# Substitutions in a minibinder against an SMI1/KNR4 family protein

The target was an SMI1/KNR4 family protein from Actinomycetes.

Target sequence: MPVSFSSTGPALDAARLDELAGPGLPAEYWNFMLANNGGALRESAHLPDDSSGTSVRAFLTVDDPQGPAGYDLAHYLKSYAGRYPQGFLPIGVDGSGNLILLDTGYEQPGSVWFWDHEAEADEDEPPRTDNITKIAESFAQFIATLTTELTDAQEEYIRQAAAEATFTPGTYKQDEPFTFD

Starting binder: MEPSPEKEQELRERYEELLREYRRNGGRPSREFRDRFLQMKMDVRQYGFDVSGLNFSRVERYRRR

Computed backbone of the complex, before any changes:
Amino acid sequence: MPVSFSSTGPALDAARLDELAGPGLPAEYWNFMLANNGGALRESAHLPDDSSGTSVRAFLTVDDPQGPAGYDLAHYLKSYAGRYPQGFLPIGVDGSGNLILLDTGYEQPGSVWFWDHEAEADEDEPPRTDNITKIAESFAQFIATLTTELTDAQEEYIRQAAAEATFTPGTYKQDEPFTFD
Amino acid sequence: MEPSPEKEQELRERYEELLREYRRNGGRPSREFRDRFLQMKMDVRQYGFDVSGLNFSRVERYRRR
């Protein structure tokens, strides 16, 4: 299933995007922003065959009045300044602090990269280049590949895990610590 | 509340959806996921169920592929 948005930014102020991102944005991304000023996805989307674990919760917006939603491009440019290599524009985020970066002059302008925040350099060090992975040759390819669909194997595994949960009438014990086990 | 087959089915469906969201987030827990999972565990108690097998360790194996 193609991605769908639960919310989008206001009508794009193209002059503001140009001011924030600088000249020479890849046309495919520029046209996407003209048609749809970023926004939060209804469901996180992913690249199911990508070993980096690429996921997207939202595409960053220009002048998003939904302050607490927090997907404003200007905010991310400020907050993440110097944390990823030069020649990238942040264009998306996942639910865990990772970025989707658009190559604007790093290696292959127009390509899309995943930035792994868990492998980020220490505050006093230059940004690392081994925590970024090219995940698409172009923005159009990225959008076309991004999906909320799970594979049959993934769906079966989820059904089995859910079936192992048992719900028996009884008294729930004291609150247990939240765990993944 | 009183446990019922309808409440059990609701909880199971919520758990399946949480597992799907976890997988779509690259096999990583987001803040939203943690809040929703905690809320589900609280509802289990409020609905009058004792529950076992609620864990994400099996889904975790997809995280670093």
């Amino acid at each position: 299933m193609p991605v769908s948005f639960s919310s989008t930014g206001p009508a794009l102020d193209a002059a503001r995007l140009d001011e924030l991102a600088g000249p020479g944005l890849p046309a495919e991304y520029w046209n996407f922003m003209l048609a749809n000023n970023g926004g939060a996805l209804r469901e996180s989307a992913h690249l199911p065959d990508d070993s980096s674990g690429t996921s997207v919760r939202a595409f960053l917006t220009v002048d998003d009045p939904q302050g607490p939603a927090g997907y404003d491009l200007a905010h991310y440019l400020k907050s993440y300044a110097g944390r990823y290599p030069q020649g990238f524009l942040p264009i998306g985020v996942d639910g865990s602090g990772n970025l989707i970066l658009l190559d604007t002059g790093y290696e292959q302008p127009g390509s899309v990269w995943f930035w792994d925040h868990e492998a980020e350099a220490d505050e006093d060090e230059p940004p690392r280049t081994d925590n970024i992975t090219k995940i698409a040759e172009s923005f159009a390819q990225f959008i076309a590949t991004l999906t909320t669909e799970l594979t049959d194997a993934q769906e079966e595994y989820i059904r089995q895990a859910a079936a192992e949960a048992t719900f028996t009438p009884g008294t729930y014990k004291q609150d247990e610590p939240f765990t993944f086990d | 509340m009183e446990p019922s087959p309808e409440k059990e089915q609701e909880l199971r469906e919520r758990y399946e959806e949480l597992l799907r969201e976890y997988r779509r987030n690259g096999g990583r827990p987001s803040r939203e996921f943690r809040d929703r999972f905690l809320q589900m565990k609280m509802d289990v108690r409020q609905y009058g169920f004792d529950v076992s097998g609620l864990n994400f360790s099996r889904v975790e194996r997809y995280r670093r592929r």

All structures and binding outcomes here were predicted computationally rather than measured.

## 1. R20D/N55D

R20D/N55D was predicted to be severely damaging. In helix 1, binder R20 had lain against target L150 and I158 and formed a salt bridge with E155, while binder loop residue N55 grazed target D181. The mutant could not be placed reliably. Both new carboxylates may have been repelled by the nearby target acids.

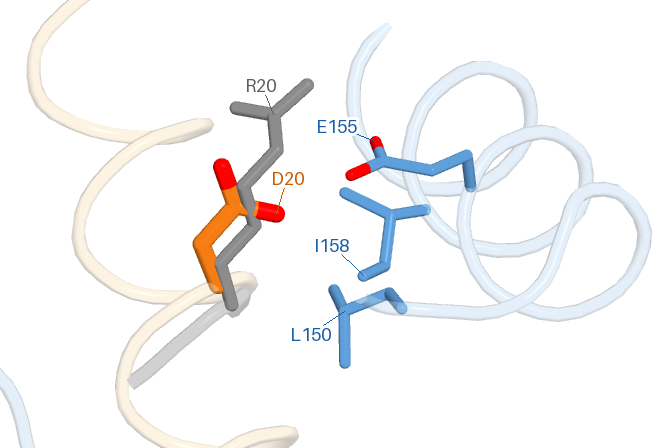
R20D overlaid on the earlier pose, with the old side chain gray, the new one orange, and target L150, E155 and I158 blue. The close-ups each come from a single predicted structure, whose polar contacts are dashed; the text counts only contacts that most of the models share.

## 2. R24S/D50H

R24S/D50H came out far behind the starting template in the prediction. Binder R24, in helix 1, had hydrogen-bonded to the target T148 backbone and, through its own backbone, to target S55. Binder strand residue D50 had paired backbones with target T168. No dependable pose emerged. Serine lacks arginine's reach, though either substitution could have been responsible.

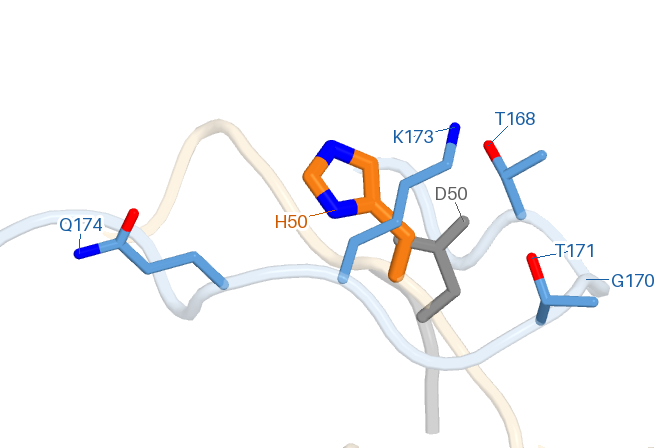
D50H beside target T168, G170 and K173.

## 3. R24S/G53W

Combining R24S with G53W was predicted to be very damaging, leaving the binding mode uncertain. Binder loop residue G53 had only brushed target A165. The recurrence of R24S cast suspicion on it, but replacing a flexible glycine with tryptophan could also have strained the loop.

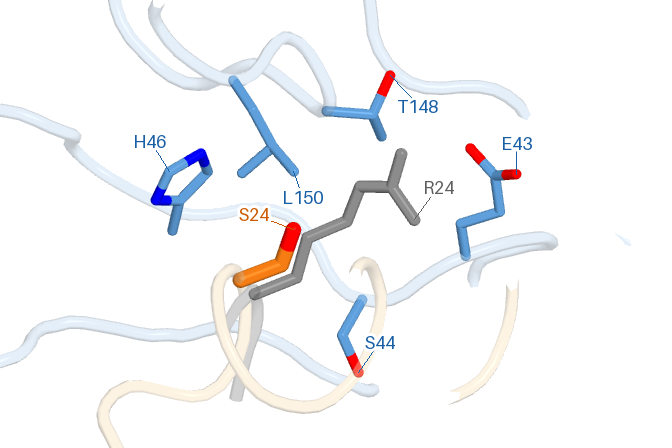
R24S overlaid on the earlier pose, near target E43, T148 and L150.

## 4. L11M/R45W

The prediction put L11M/R45W far behind. Binder L11 in helix 1 had rested on target F167, and binder R45 in helix 2 on target Y172. With no credible pose for the mutant, the contacts could not explain the loss.

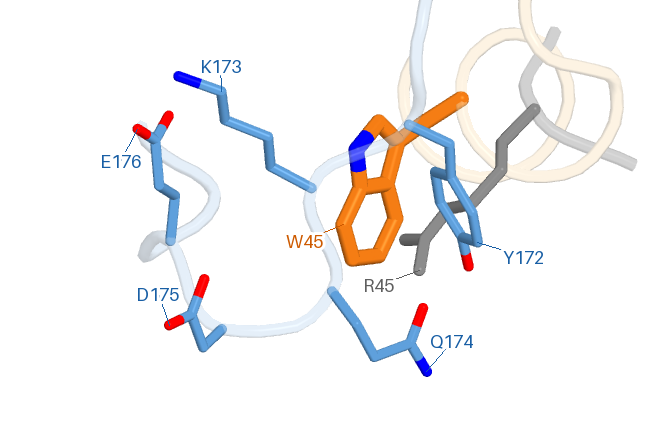
R45W beside target Y172, K173 and Q174.

## 5. S30E/R31L

S30E/R31L was predicted to be highly damaging. Binder loop residue S30 had sat against target G95, which binder R31 in helix 2 touched lightly. The mutant's position was unresolved, but a glutamate close to target D94 might have been unfavorable.

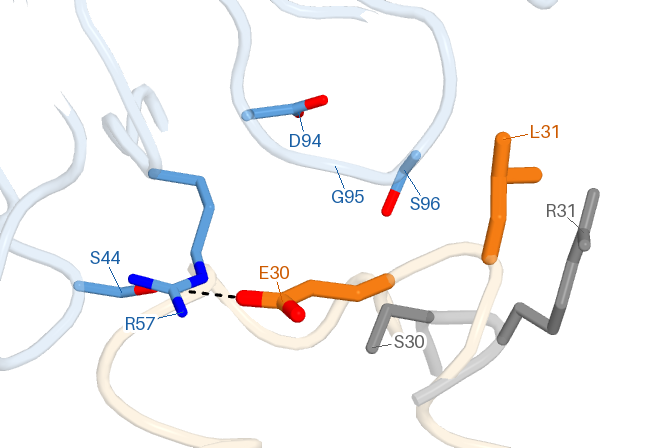
S30E/R31L near target R57, D94 and G95.

## 6. E8Y/R34W

E8Y/R34W fell far behind in the prediction, so the starting design remained the template. Binder E8 in helix 1 had contacted target F167, and binder R34 in helix 2 had skimmed target F180. Aromatic rings can stack on phenylalanine, but these yielded no convincing complex.

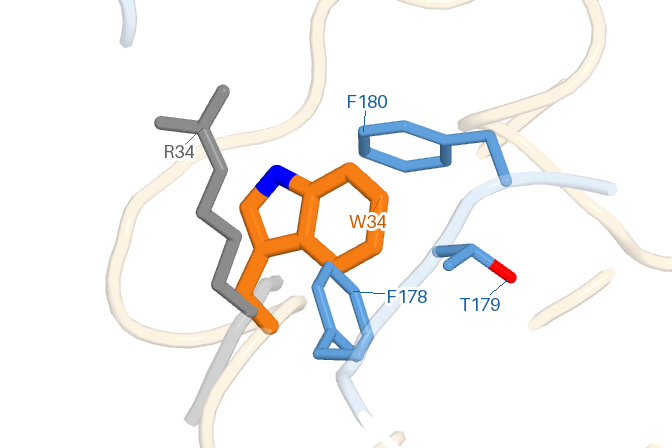
R34W overlaid on the earlier pose, near target F178, T179 and F180.

## 7. L11F/R23F/S52K/E60A

L11F/R23F/S52K/E60A was predicted to be strongly advantageous and became the template. In helix 1, binder F23 kept the arginine's contacts with target L150 and Q154 and added Y157 and I158, suggesting that a ring suited this largely nonpolar patch.

Binder F11 still lay on target F167, binder strand residue K52 retained the backbone bond to target T166, and binder position 60 in helix 3 still made no lasting contact. Elsewhere, binder R58 gained contacts with target Y157 and A161, while binder R45 left target Y172. R23F offered the clearest explanation, but it was not tested alone.

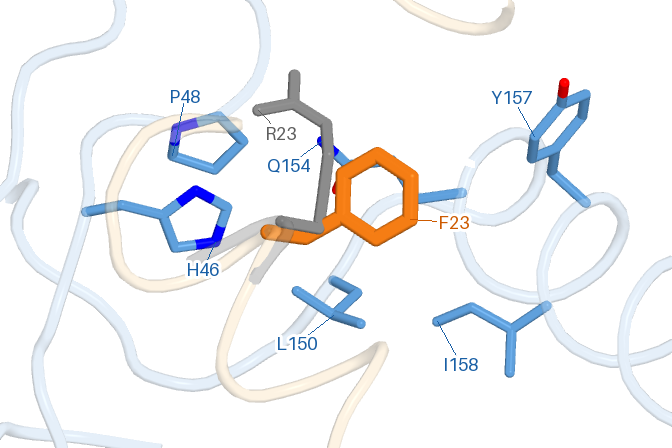
R23F among target L150, Q154, Y157 and I158.

## 8. R24Y/G26V

R24Y/G26V came out far behind the new template in the prediction. Binder R24 had fitted against target E43, S44 and T148, and binder loop residue G26 had grazed target G53 and S55. The mutant had no trustworthy pose. Losing the arginine or stiffening the turn with valine could each account for that.

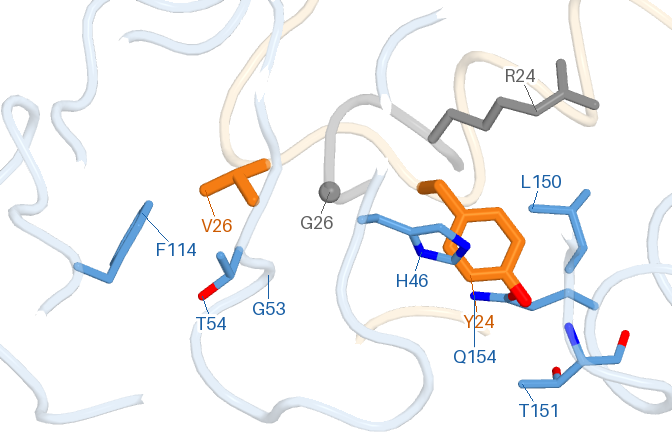
R24Y/G26V overlaid on the earlier pose, near target H46, G53 and L150.

## 9. E16I/L38A

E16I/L38A came out ahead in the prediction and was carried forward. Binder I16 in helix 1 touched target I158 and A162, as the glutamate had, and plausibly matched these hydrophobic residues better. Binder position 38 in helix 2 had no persistent target contact before or after.

Binder N25 also switched its hydrogen bonding from target G95 and S96 to S44, and binder E32 gained a salt bridge with target R57. The benefit could not be assigned to either substitution alone.

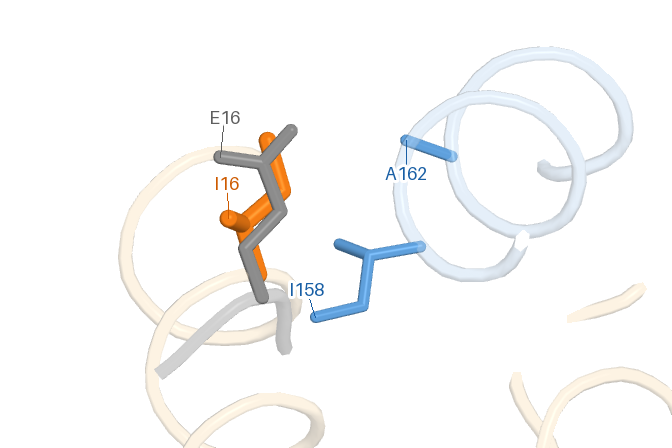
E16I against target I158 and A162.

## 10. M1E/R24I

M1E/R24I was predicted to be severely damaging. At the binder's N-terminus, E1 lost the backbone hydrogen bond that M1 had made to target Q174. Binder I24 nestled against target S44, A45, H46 and L150 but lacked the hydrogen bonds to target S55 and T148. Nonpolar packing seemed a poor replacement for those bonds, although M1E may have contributed.

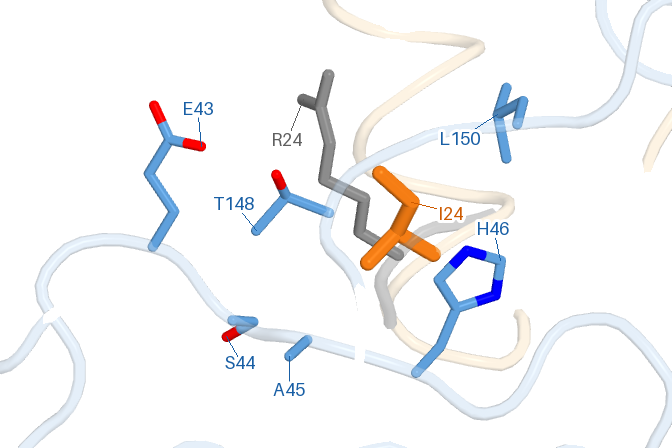
R24I among target S44, H46, T148 and L150.

## 11. Q46E/R58E

Q46E/R58E came out behind in the prediction. In helix 3, binder R58 had stretched along target Y157, Q160 and A161 and formed a salt bridge with E164. Its replacement scarcely reached Y157. Binder E46 in helix 2 went from a glancing contact with target Q174 to a backbone hydrogen bond with K173, but the charge reversal near target E164 probably outweighed this.

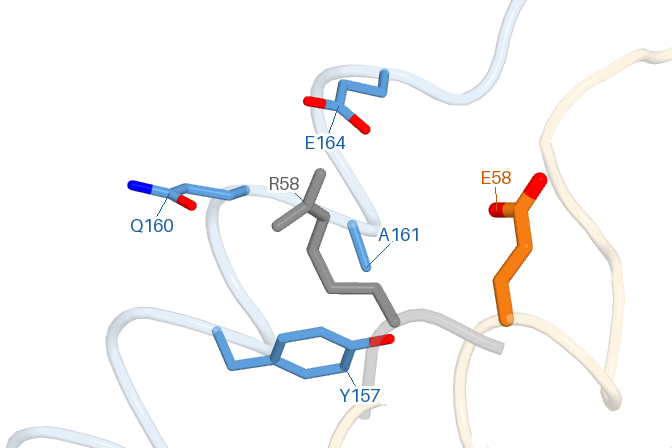
R58E beside target Y157, Q160, A161 and E164.

## 12. F23R/K52S

The double reversion F23R/K52S was predicted to be very damaging. Binder R23 kept target L150 and formed a salt bridge with target D50, but lost the packing against Q154 and I158 and the backbone bond to H46. Binder S52 preserved the strand pairing and even added a hydrogen bond to target T166. That pointed to the missing ring as the likelier cause, and suggested that a new salt bridge need not repay lost packing.

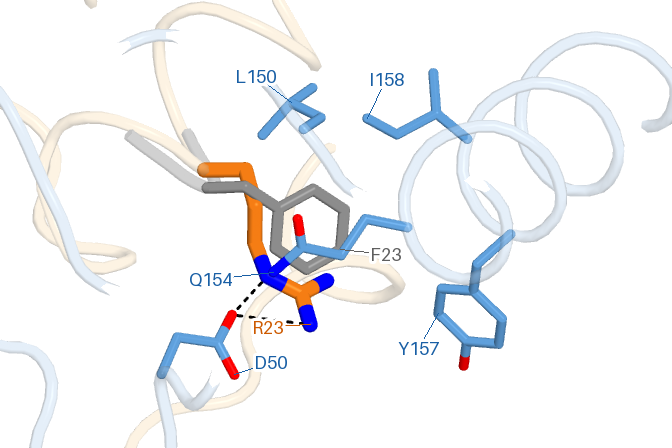
F23R near target D50, L150, Q154 and I158.

## 13. R24S/N25H/R28L/D50R

The prediction placed R24S/N25H/R28L/D50R far behind, with a shifted pose. Binder S24 only brushed target L150, and binder H25 exchanged a hydrogen bond to target S44 for packing against S44 and H46. In the following loop, binder L28 lost the arginine's salt bridge to target D94 and its bonds to the target S52 and G53 backbones. Binder R50 stayed paired with target T168 and also touched G170. The dismantled polar network around binder positions 24 to 28 was the most plausible cause.

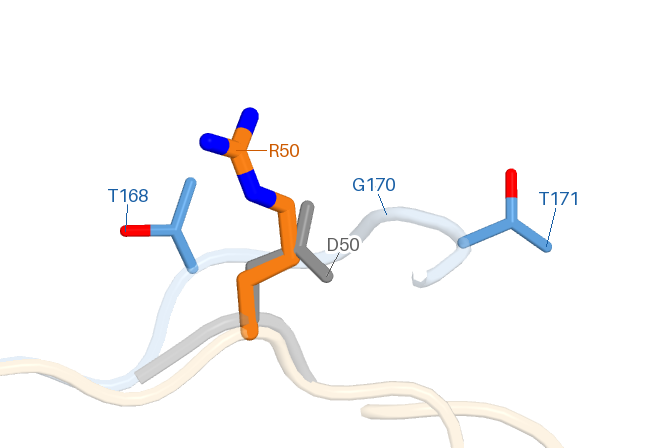
D50R near target T168, G170 and T171, with the old binder overlaid on the new pose.

## 14. G26N/R28L

G26N/R28L was predicted to be highly damaging. Binder N26 gained a hydrogen bond to the target G53 backbone, but binder L28 merely skimmed target S96 and N98, giving up the arginine's polar contacts. Binder R24 also lost its backbone bond to target S55. Leucine probably suited this acidic site poorly, though removing the glycine may also have distorted the turn.

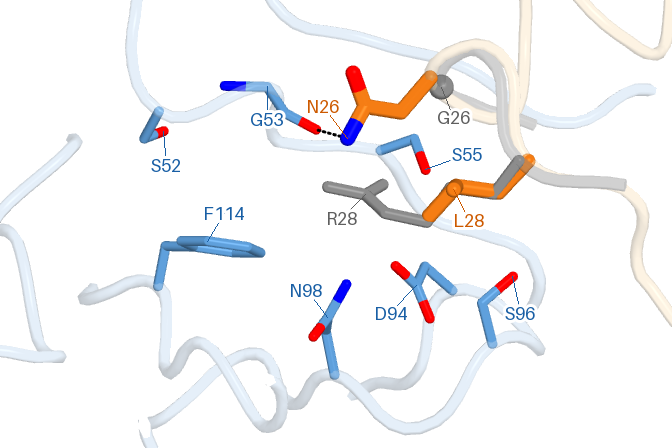
G26N/R28L near target S52, G53, D94 and S96.

## 15. S30G/F37L

S30G/F37L was predicted to be advantageous and was kept. Binder G30 gave up the serine's contact with target G95, while binder position 37 in helix 2 had no stable target contact in either form. New contacts appeared elsewhere: binder N25 with target R57, binder F49 with target P169, and binder R64 with target D50. The local contacts did not explain the gain, which may have reflected an adjustment of the binder's fold.

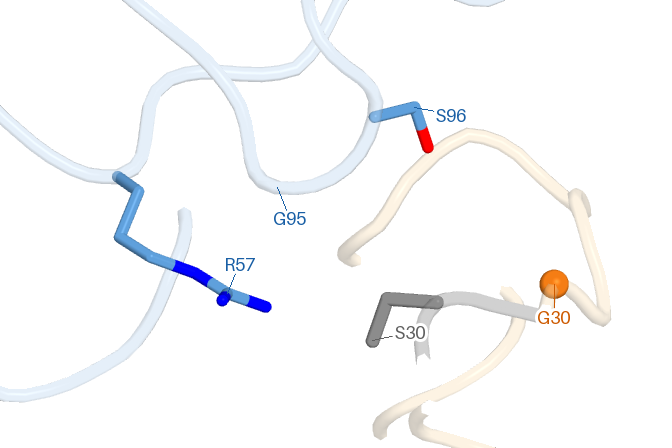
S30G near target R57, G95 and S96.

## What the target wants from a binder

The best design carried L11F/E16I/R23F/S30G/F37L/L38A/S52K/E60A and came out far ahead of the start in the prediction, with a confidently modelled interface.

Final binder: MEPSPEKEQEFRERYIELLREYFRNGGRPGREFRDRLAQMKMDVRQYGFDVKGLNFSRVARYRRR

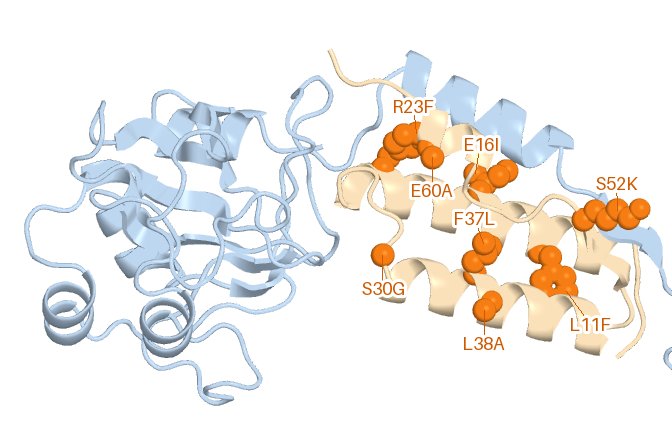
The final complex, with the target pale blue, the binder pale orange and the substituted side chains as orange spheres.

Because substitutions always came in groups, the preferences at individual positions are inferences. The predictions favored a hydrophobic face on binder helix 1: F11 against target F167, Y15, I16 and L19 along target I158 to A165, and an aromatic ring at position 23 over target L150, Q154 and I158. Binder residues 48 to 52 paired with the target's T166 to G170 backbone, an interaction that survived several side-chain changes.

Around that core, the predictions favored arginine at binder positions 20, 24, 28 and 58, facing target E155, E43, D94 and E164 respectively. Binder R24 and R28 also bonded to the target backbone, on either side of a turn containing binder G26. The predictions disfavored mutants that put acids at binder position 20 or 58, replaced R24, G26 or R28, or returned position 23 to arginine, even when new contacts formed in exchange.